Side-chain swaps in a minibinder for a HEAT repeat protein

The target is a HEAT repeat domain-containing protein from Methanosarcinaceae.

Target sequence: MITLNEAEAVEVSLSAVDEGDETRAFQALDSLTGIAADFLSENEEADAERVILSIENAAQAAAERDMELVTINSILSLGKLARAAADKGLESALGRAFIAIGKLGEAAAAHSLEAGSKVAASTLLEIWKFSSESWDQEKVITFSLLFKEIGASAARSGVEEVVLSAVTGLGELGKKTAADSLELETVSTLLLLEEIGKLAAESYFDEALSSTALSIEEIGKICKKKGLSDAVLQCQWALETLRIQAEEKLLNNSSVVAEMALDNFTDIGYNESEEKLEKFQEIKALQKKIQSNL

Starting binder sequence: MKKRRDQILKILKSAYENAPDNLKAHLEAFLPFVDDEEEKKRIRELIDRIKEIKEEGGDEEEASRILEEIARIVAEAQERRQ

The two are predicted to dock like this:
């Protein structure tokens, strides 16, 4: 293996991808990973972030050229860098790494690279499990949007297995935020689950839609126990919306699942209050602001 | 094939070392590379076994051999599609 400096590794990674040379792409991206890791070990956070962005750029080009193994390797490398950043308390580098993974998962889904998309989703979930204890509200919402974008891209590309992976990730996030009494973050996650559920219905993904309804039910049970009344209302609203969508699309299993889930809640068909609508619109505006900066 | 198998093995080892809480999901992500149902079944059995090793604190040499076998199956499946 040739030892490359940063500038050389960036140039080789891009040219190797452009030429379809997977072996050289692997080598250059591994070199960039090692360089970023060294910067992290020395607490050079800004330098590590620059290299992480270089990894993302080359790996995204690889995904767009259907170089799935190169894409997967880059996602796992970014997961390793995320753990190194988290271990050092380097929160900005951690965020750059998991945003890169999410963007690669979205790109892989857009190109029907099922393995790459699923690895991205499960790598994000791994990062959530080892580092989310100290996250602020914006980081939690950012993280949930990454799962939504992967799921939306997968729904447009017709890959239900990836939609299921995104639903699983959002479900785990929502259960944790609810258990921690983080109501705004929980409502935000529930709104994203509703969005994925609608896309699953439009795509006739009965299993993904059923899984979405079950995830909302699980989050809602925790919200009831924790007294998170806004989140309970969003669960009711989302489940009623998804039940109607399932009925309209003749997805009978999902329709039954959503109806049974609604038995856990008291206000079926409840009219929205003006105050509640304003709060939910503020959360949606925050999501859009964060998404525009991705 | 030897380069492809080594690349896949490297990736599998990275998942094994760096994604312990989602190991099954990471390894199952490679199933789409394989279109033969018997080979898929074999990979699932190997994944279940390596998960047992991880949970019980088992033989790391057996884990390494399992990762090598998964890499071989996936690499051979990919070569057949080319």
């Amino acid at each position: 293996m040739i030892t490359l400096n940063e500038a050389e590794a960036v140039e080789v990674s891009l040219s190797a991808v452009d030429e379809g040379d997977e072996t050289r792409a692997f080598q250059a991206l591994d070199s960039l990973t090692g360089i970023a890791a060294d910067f992290l070990s020395e607490n050079e956070e800004a330098d590590a972030e620059r290299v992480i962005l270089s990894i993302e750029n080359a790996a995204q080009a690889a995904a767009e050229r259907d170089m799935e193994l190169v894409t997967i390797n880059s996602i796992l490398s970014l997961g390793k860098l995320a753990r190194a950043a988290a271990d050092k308390g380097l929160e900005s580098a951690l965020g750059r790494a998991f945003i890169a993974i999410g963007k690669l998962g979205e790109a892989a889904a857009a190109h029907s690279l099922e393995a790459g998309s699923k690895v991205a989703a499960s790598t994000l979930l791994e990062i959530w499990k080892f580092s989310s204890e100290s996250w602020d509200q914006e980081k939690v919402i950012t993280f949930s949007l990454l799962f939504k974008e992967i799921g939306a891209s997968a729904a447009r590309s017709g890959v239900e297995e990836v939609v299921l992976s995104a639903v699983t990730g959002l479900g785990e996030l929502g259960k944790k935020t609810a258990a921690d009494s983080l109501e705004l973050e929980t409502v935000s996650t529930l709104l994203l689950l509703e969005e994925i559920g609608k896309l699953a219905a439009e795509s006739y993904f009965d299993e993904a839609l059923s899984s979405t309804a079950l995830s909302i039910e699980e989050i809602g049970k925790i919200c009831k126990k924790k007294g998170l009344s806004d989140a309970v209302l969003q669960c009711q609203w989302a489940l009623e919306t998804l039940r109607i969508q399932a009925e309209e699309k003749l997805l009978n299993n999902s329709s039954v699942v959503a109806e049974m889930a609604l038995d856990n809640f008291t206000d079926i068909g409840y009219n929205e209050s003006e105050e509640k609508l304003e709060k939910f619109q503020e959360i949606k505006a925050l999501q859009k602001k964060i998404q525009s900066n991705l | 094939m030897k380069k492809r198998r080594d690349q896949i093995l490297k990736i599998l080892k990275s998942a094994y070392e760096n994604a312990p809480d989602n190991l099954k999901a990471h390894l199952e992500a490679f199933l789409p590379f394989v279109d033969d149902e018997e080979e898929k079944k074999r990979i699932r059995e190997l994944i279940d076994r390596i998960k047992e090793i991880k949970e019980e604190g088992g033989d790391e040499e057996e884990a390494s051999r399992i990762l090598e076998e998964i890499a071989r199956i996936v690499a051979e499946a990919q070569e057949r599609r080319q």

Every structure and every effect on binding described here comes from computer prediction, and none has been measured.

What does Q7E do in the binder's first helix? The swap is computed to be neutral, so the starting design remains the baseline. Gln7 rests against the target's Phe26, and glutamate keeps that contact while bringing a negative charge near the target's Glu22. Any repulsion appears too small to matter.

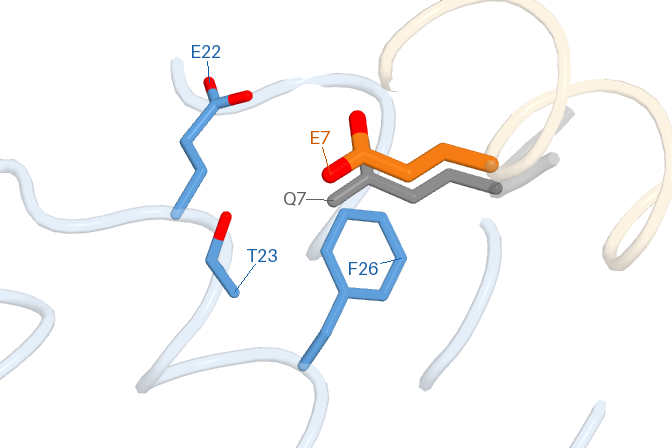
Q7E beside the target's Glu22, Thr23 and Phe26, with the old side chain in gray, the new one in orange and target residues in blue. In every panel, a dashed line is a polar contact in that particular model; some don't hold up in repeat predictions, and the text doesn't count them.

How does A25I fare in the second helix? It is computed to be strongly unfavorable and is dropped. Ala25 only grazes the target's Ser122, whereas isoleucine presses against it. The binder's Asn22 gains packing on the target's Glu126, but hydrogen bonds disappear between the binder's Asp21 backbone and the target's Lys129, and between the binder's His26 and the target's Thr23-distant residue Thr123. The branched side chain may push these polar partners out of alignment.

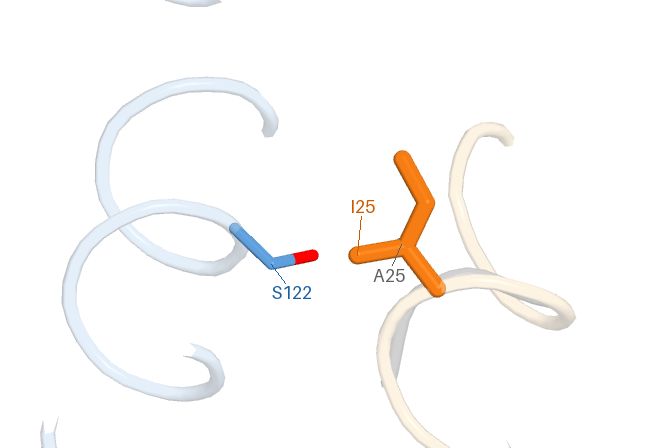
A25I next to the target's Ser122.

What about N22I, in the loop between those helices? This step is computed to be highly unfavorable, leaving the baseline unchanged. Asn22 lies against the target's Leu125 and hydrogen bonds to its Glu126 and Lys129. Isoleucine touches Ser122 and Glu126 but makes none of those bonds. The binder's Asn18 and Asp21 also lose backbone hydrogen bonds to the target's Arg83 and Glu126, respectively, which suggests that a polar residue here helps seat the whole loop.

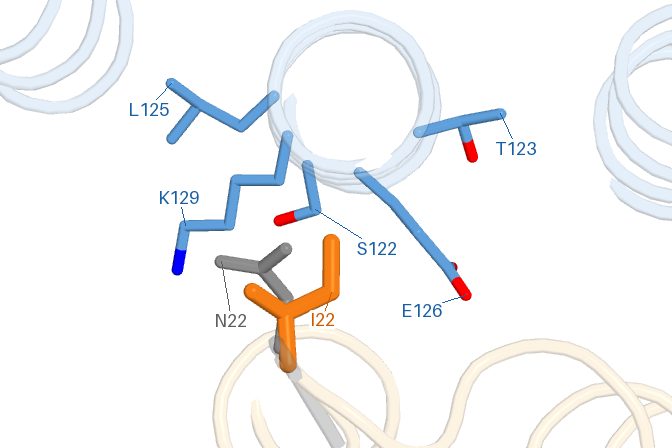
N22I with the target's Ser122, Thr123, Leu125, Glu126 and Lys129.

What happens with Q7M? The swap is computed to be favorable, and this design becomes the baseline. Where glutamine met only the target's Phe26, methionine also reaches Glu22 and Leu69, and the binder's Lys10 settles against Phe26 too. A flexible, nonpolar side chain seems well suited to covering the aromatic ring and the nearby leucine together.

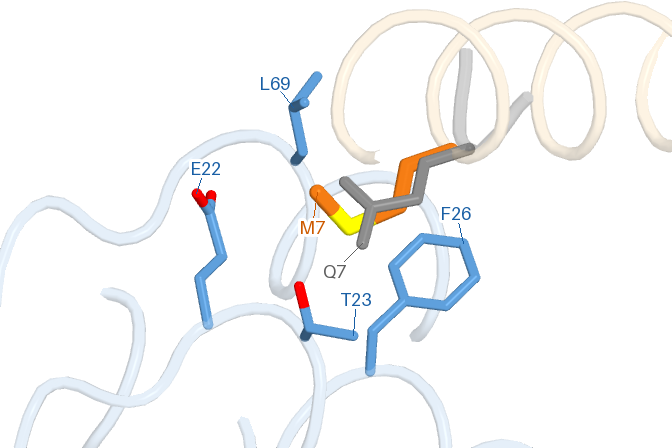
Q7M among the target's Glu22, Thr23, Phe26 and Leu69.

What is the effect of A29R in the second helix? It is computed to be strongly unfavorable and is not kept. Ala29 sits just within reach of the target's Ala115, Lys118 and Val119. With arginine the binder has no reliably predicted placement, so its new contacts cannot be read. A long, positive side chain may fit poorly in a tight, largely nonpolar spot beside a lysine.

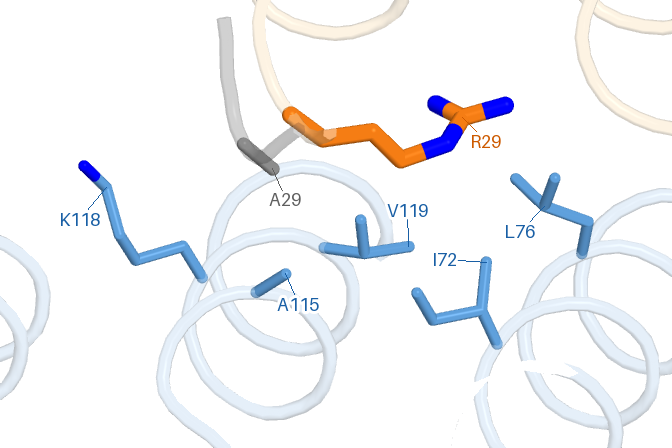
A29R with the target's Ile72, Leu76, Ala115, Lys118 and Val119.

And A29V at the same position? Valine is computed to be unfavorable, so alanine stays. It turns alanine's faint contacts into packing against the target's Ile72, Ala115 and Val119, but the binder's Phe30 leaves Ile72 for Leu69. The added bulk may displace a neighbor that was already well placed.

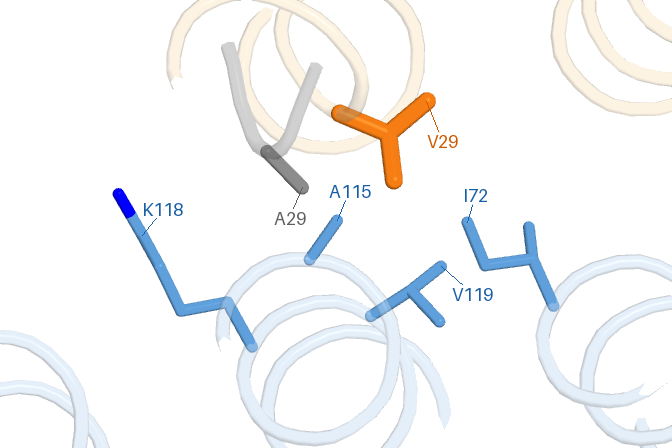
A29V facing the target's Ile72, Ala115, Lys118 and Val119.

How does the first helix respond to I11Q? The change is computed to be unfavorable and is discarded. Ile11 nestles among the target's Phe26, Leu69, Ile72 and Asn73. Glutamine keeps Ile72 and Asn73, reaches Leu76 and hydrogen bonds to the Leu69 backbone, but it no longer packs against Phe26 or Leu69. The new bond probably cannot repay the cost of putting an amide into this greasy patch.

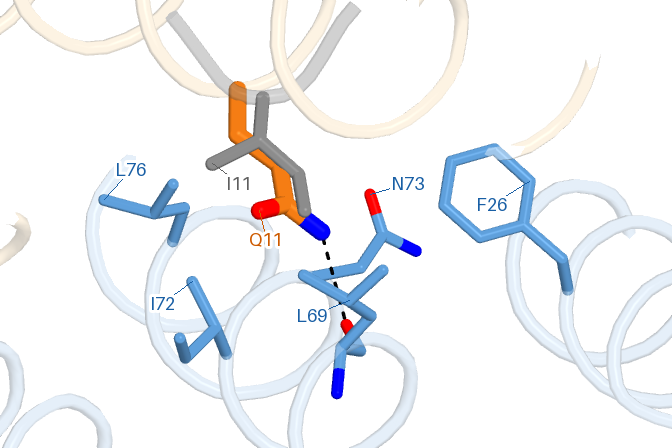
I11Q with the target's Phe26, Leu69, Ile72, Asn73 and Leu76.

What comes of the charge reversal R4E, near the start of that helix? It is computed to make no real difference, and the baseline keeps arginine. Arg4 forms a salt bridge with the target's Glu22 and leans on its Leu69. Glutamate retains only the leucine contact, so the salt bridge appears to contribute little.

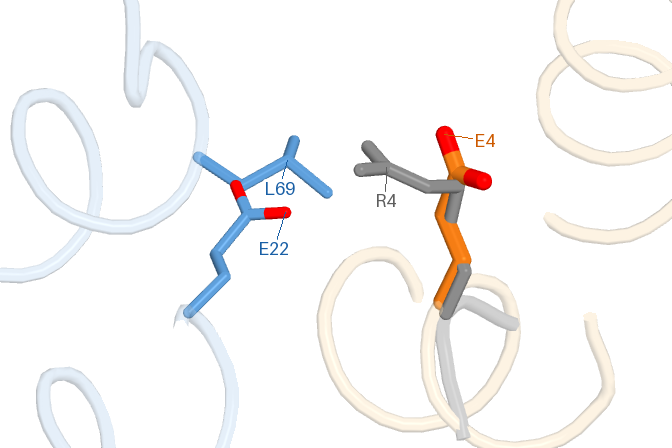
R4E near the target's Glu22 and Leu69.

Back in the loop, what does N22H do? This swap is computed to be neutral and is not carried forward. In the baseline, Asn22 hydrogen bonds to the target's Glu126 through both backbone and side chain. Histidine preserves both kinds of bond and lies against Leu125 and Glu126. Set beside the isoleucine result, this suggests that hydrogen bonding matters more here than exact shape.

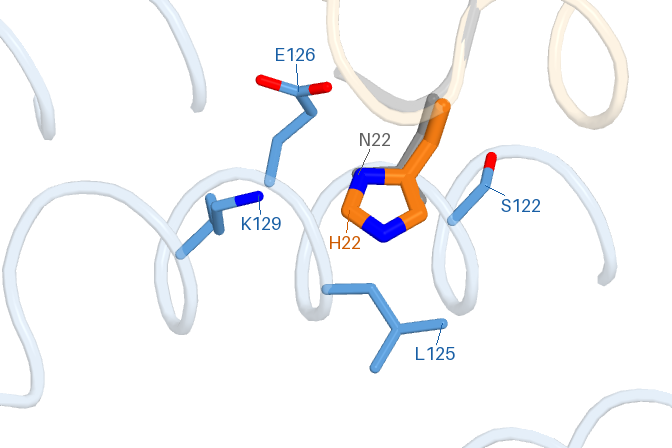
N22H with the target's Ser122, Leu125, Glu126 and Lys129.

Where does H26Y, in the second helix, leave the design? Its computed effect is negligible, so histidine remains. His26 rests on the target's Ser122 and hydrogen bonds to Thr123. Tyrosine does the same, extends to Leu76 and Val119, and adds a hydrogen bond to Glu126. Meanwhile the binder's Asp21 and Asn22 lose their backbone bonds to Glu126, and the gains and losses may simply cancel.

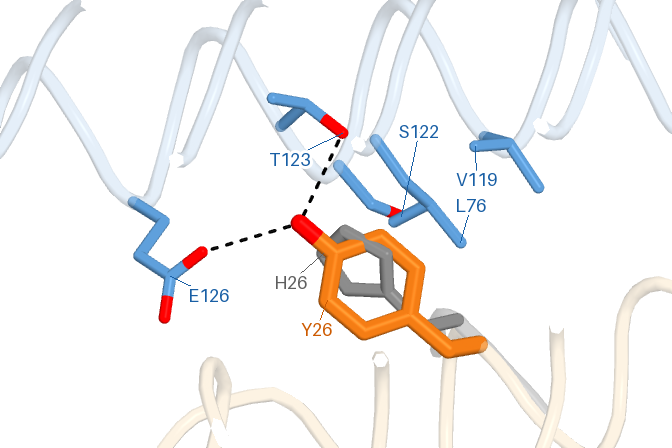
H26Y among the target's Leu76, Val119, Ser122, Thr123 and Glu126.

What follows from M7K? The step is computed to be strongly unfavorable, and methionine is retained. Lysine still touches the target's Glu22 and Phe26, and it adds a salt bridge to Glu22 and a hydrogen bond to Thr23, but it gives up Leu69. Glutamine and glutamate also lacked that leucine contact, so nonpolar coverage is plausibly what sets methionine apart. The contacts alone do not explain why the penalty is so large.

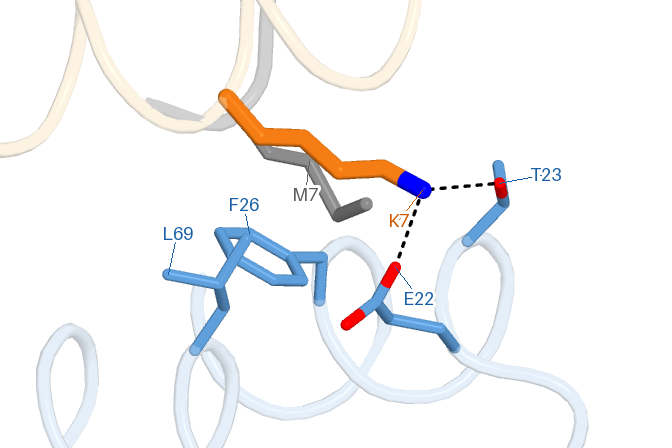
M7K beside the target's Glu22, Thr23, Phe26 and Leu69.

How does I8W play out, one residue along? It is computed to be neutral, and the baseline stands. Tryptophan rests on the target's Leu69, just as isoleucine does. Elsewhere, the binder's Ser14 and Phe30 pick up the target's Leu76 and Val119, respectively, while the binder's Arg4 loses Glu22 and Leu69 and its Pro32 loses Glu114. The large ring seems to redistribute contacts without a net gain.

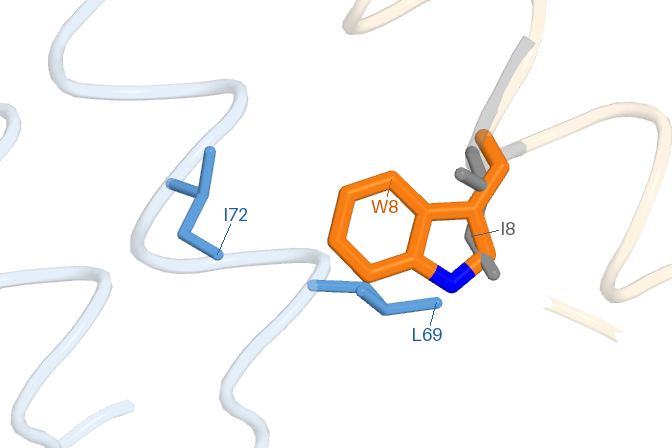
I8W near the target's Leu69 and Ile72.

What does A29M bring to the second helix? Methionine is computed to be unfavorable and is set aside. It packs against the target's Ile72 and Val119, going beyond alanine's light touch, and the binder's Phe30 gains contact with Leu69. Charged, branched and flexible replacements have all fared worse than alanine, which points to limited room for the helix to lie close to the target.

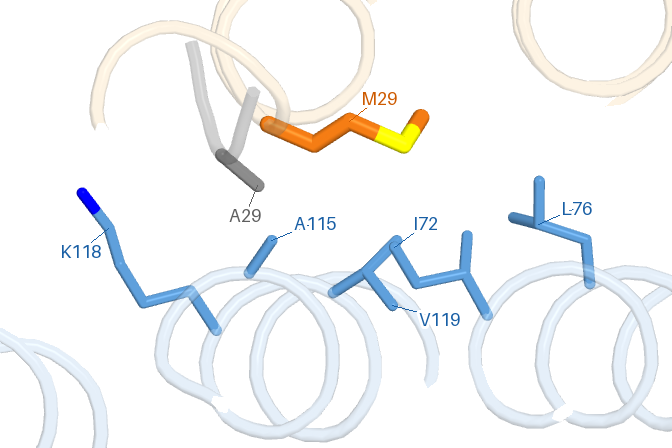
A29M with the target's Ile72, Leu76, Ala115, Lys118 and Val119.

What about P32A, further along that helix? The swap is computed to be favorable and joins the baseline. Pro32 touches the target's Glu114, whereas alanine touches both Glu114 and Ala115. The binder's Ala29 now packs against the target's Lys118, and the side chain of its Asn22 trades a hydrogen bond with Glu126 for one with the Ser122 backbone. Proline lacks the backbone NH used in helical hydrogen bonding, so replacing it may let the helix settle more snugly.

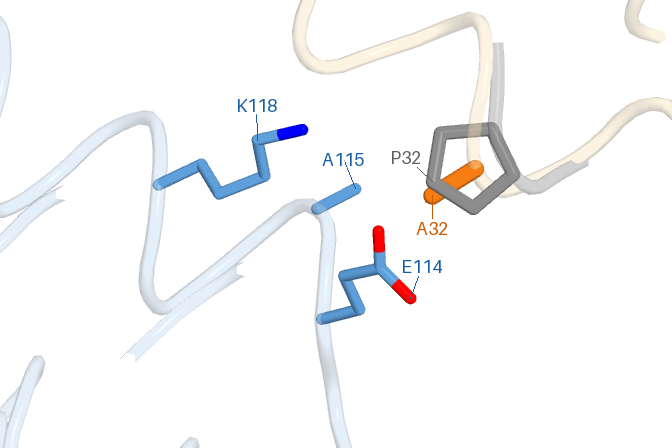
P32A next to the target's Glu114, Ala115 and Lys118.

Which design comes out best overall? It is Q7M+P32A, which is computed to be much more favorable than the starting binder and has a confidently predicted interface.

Its sequence is: MKKRRDMILKILKSAYENAPDNLKAHLEAFLAFVDDEEEKKRIRELIDRIKEIKEEGGDEEEASRILEEIARIVAEAQERRQ

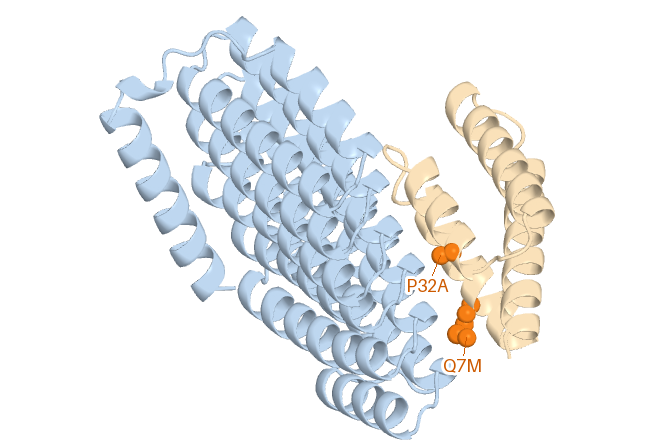
The whole final complex, with the target in pale blue, the binder in pale orange and the side chains changed from the start as orange spheres.

What does this target want from a binder? The predictions favor nonpolar side chains over the patch formed by the target's Phe26, Leu69 and Ile72. Methionine at binder position 7 and isoleucine at 11 serve it well, supported by Ile8 and by Phe30 and Phe33, although the phenylalanines were never varied. Lysine at 7 and glutamine at 11 are worth avoiding, even though they offer new polar bonds.

Along the target's helix from Glu114 to Lys129, the predictions favor small residues where the binder comes close, with alanine at positions 25, 29 and 32. They disfavor extra bulk at 25 and 29, and prefer alanine to proline at 32. Toward the target's Ser122, Thr123 and Glu126, they support side chains that can hydrogen bond: asparagine or histidine rather than isoleucine at binder position 22, and histidine or tyrosine at 26. Charge at position 4 and added size at 8 make little predicted difference.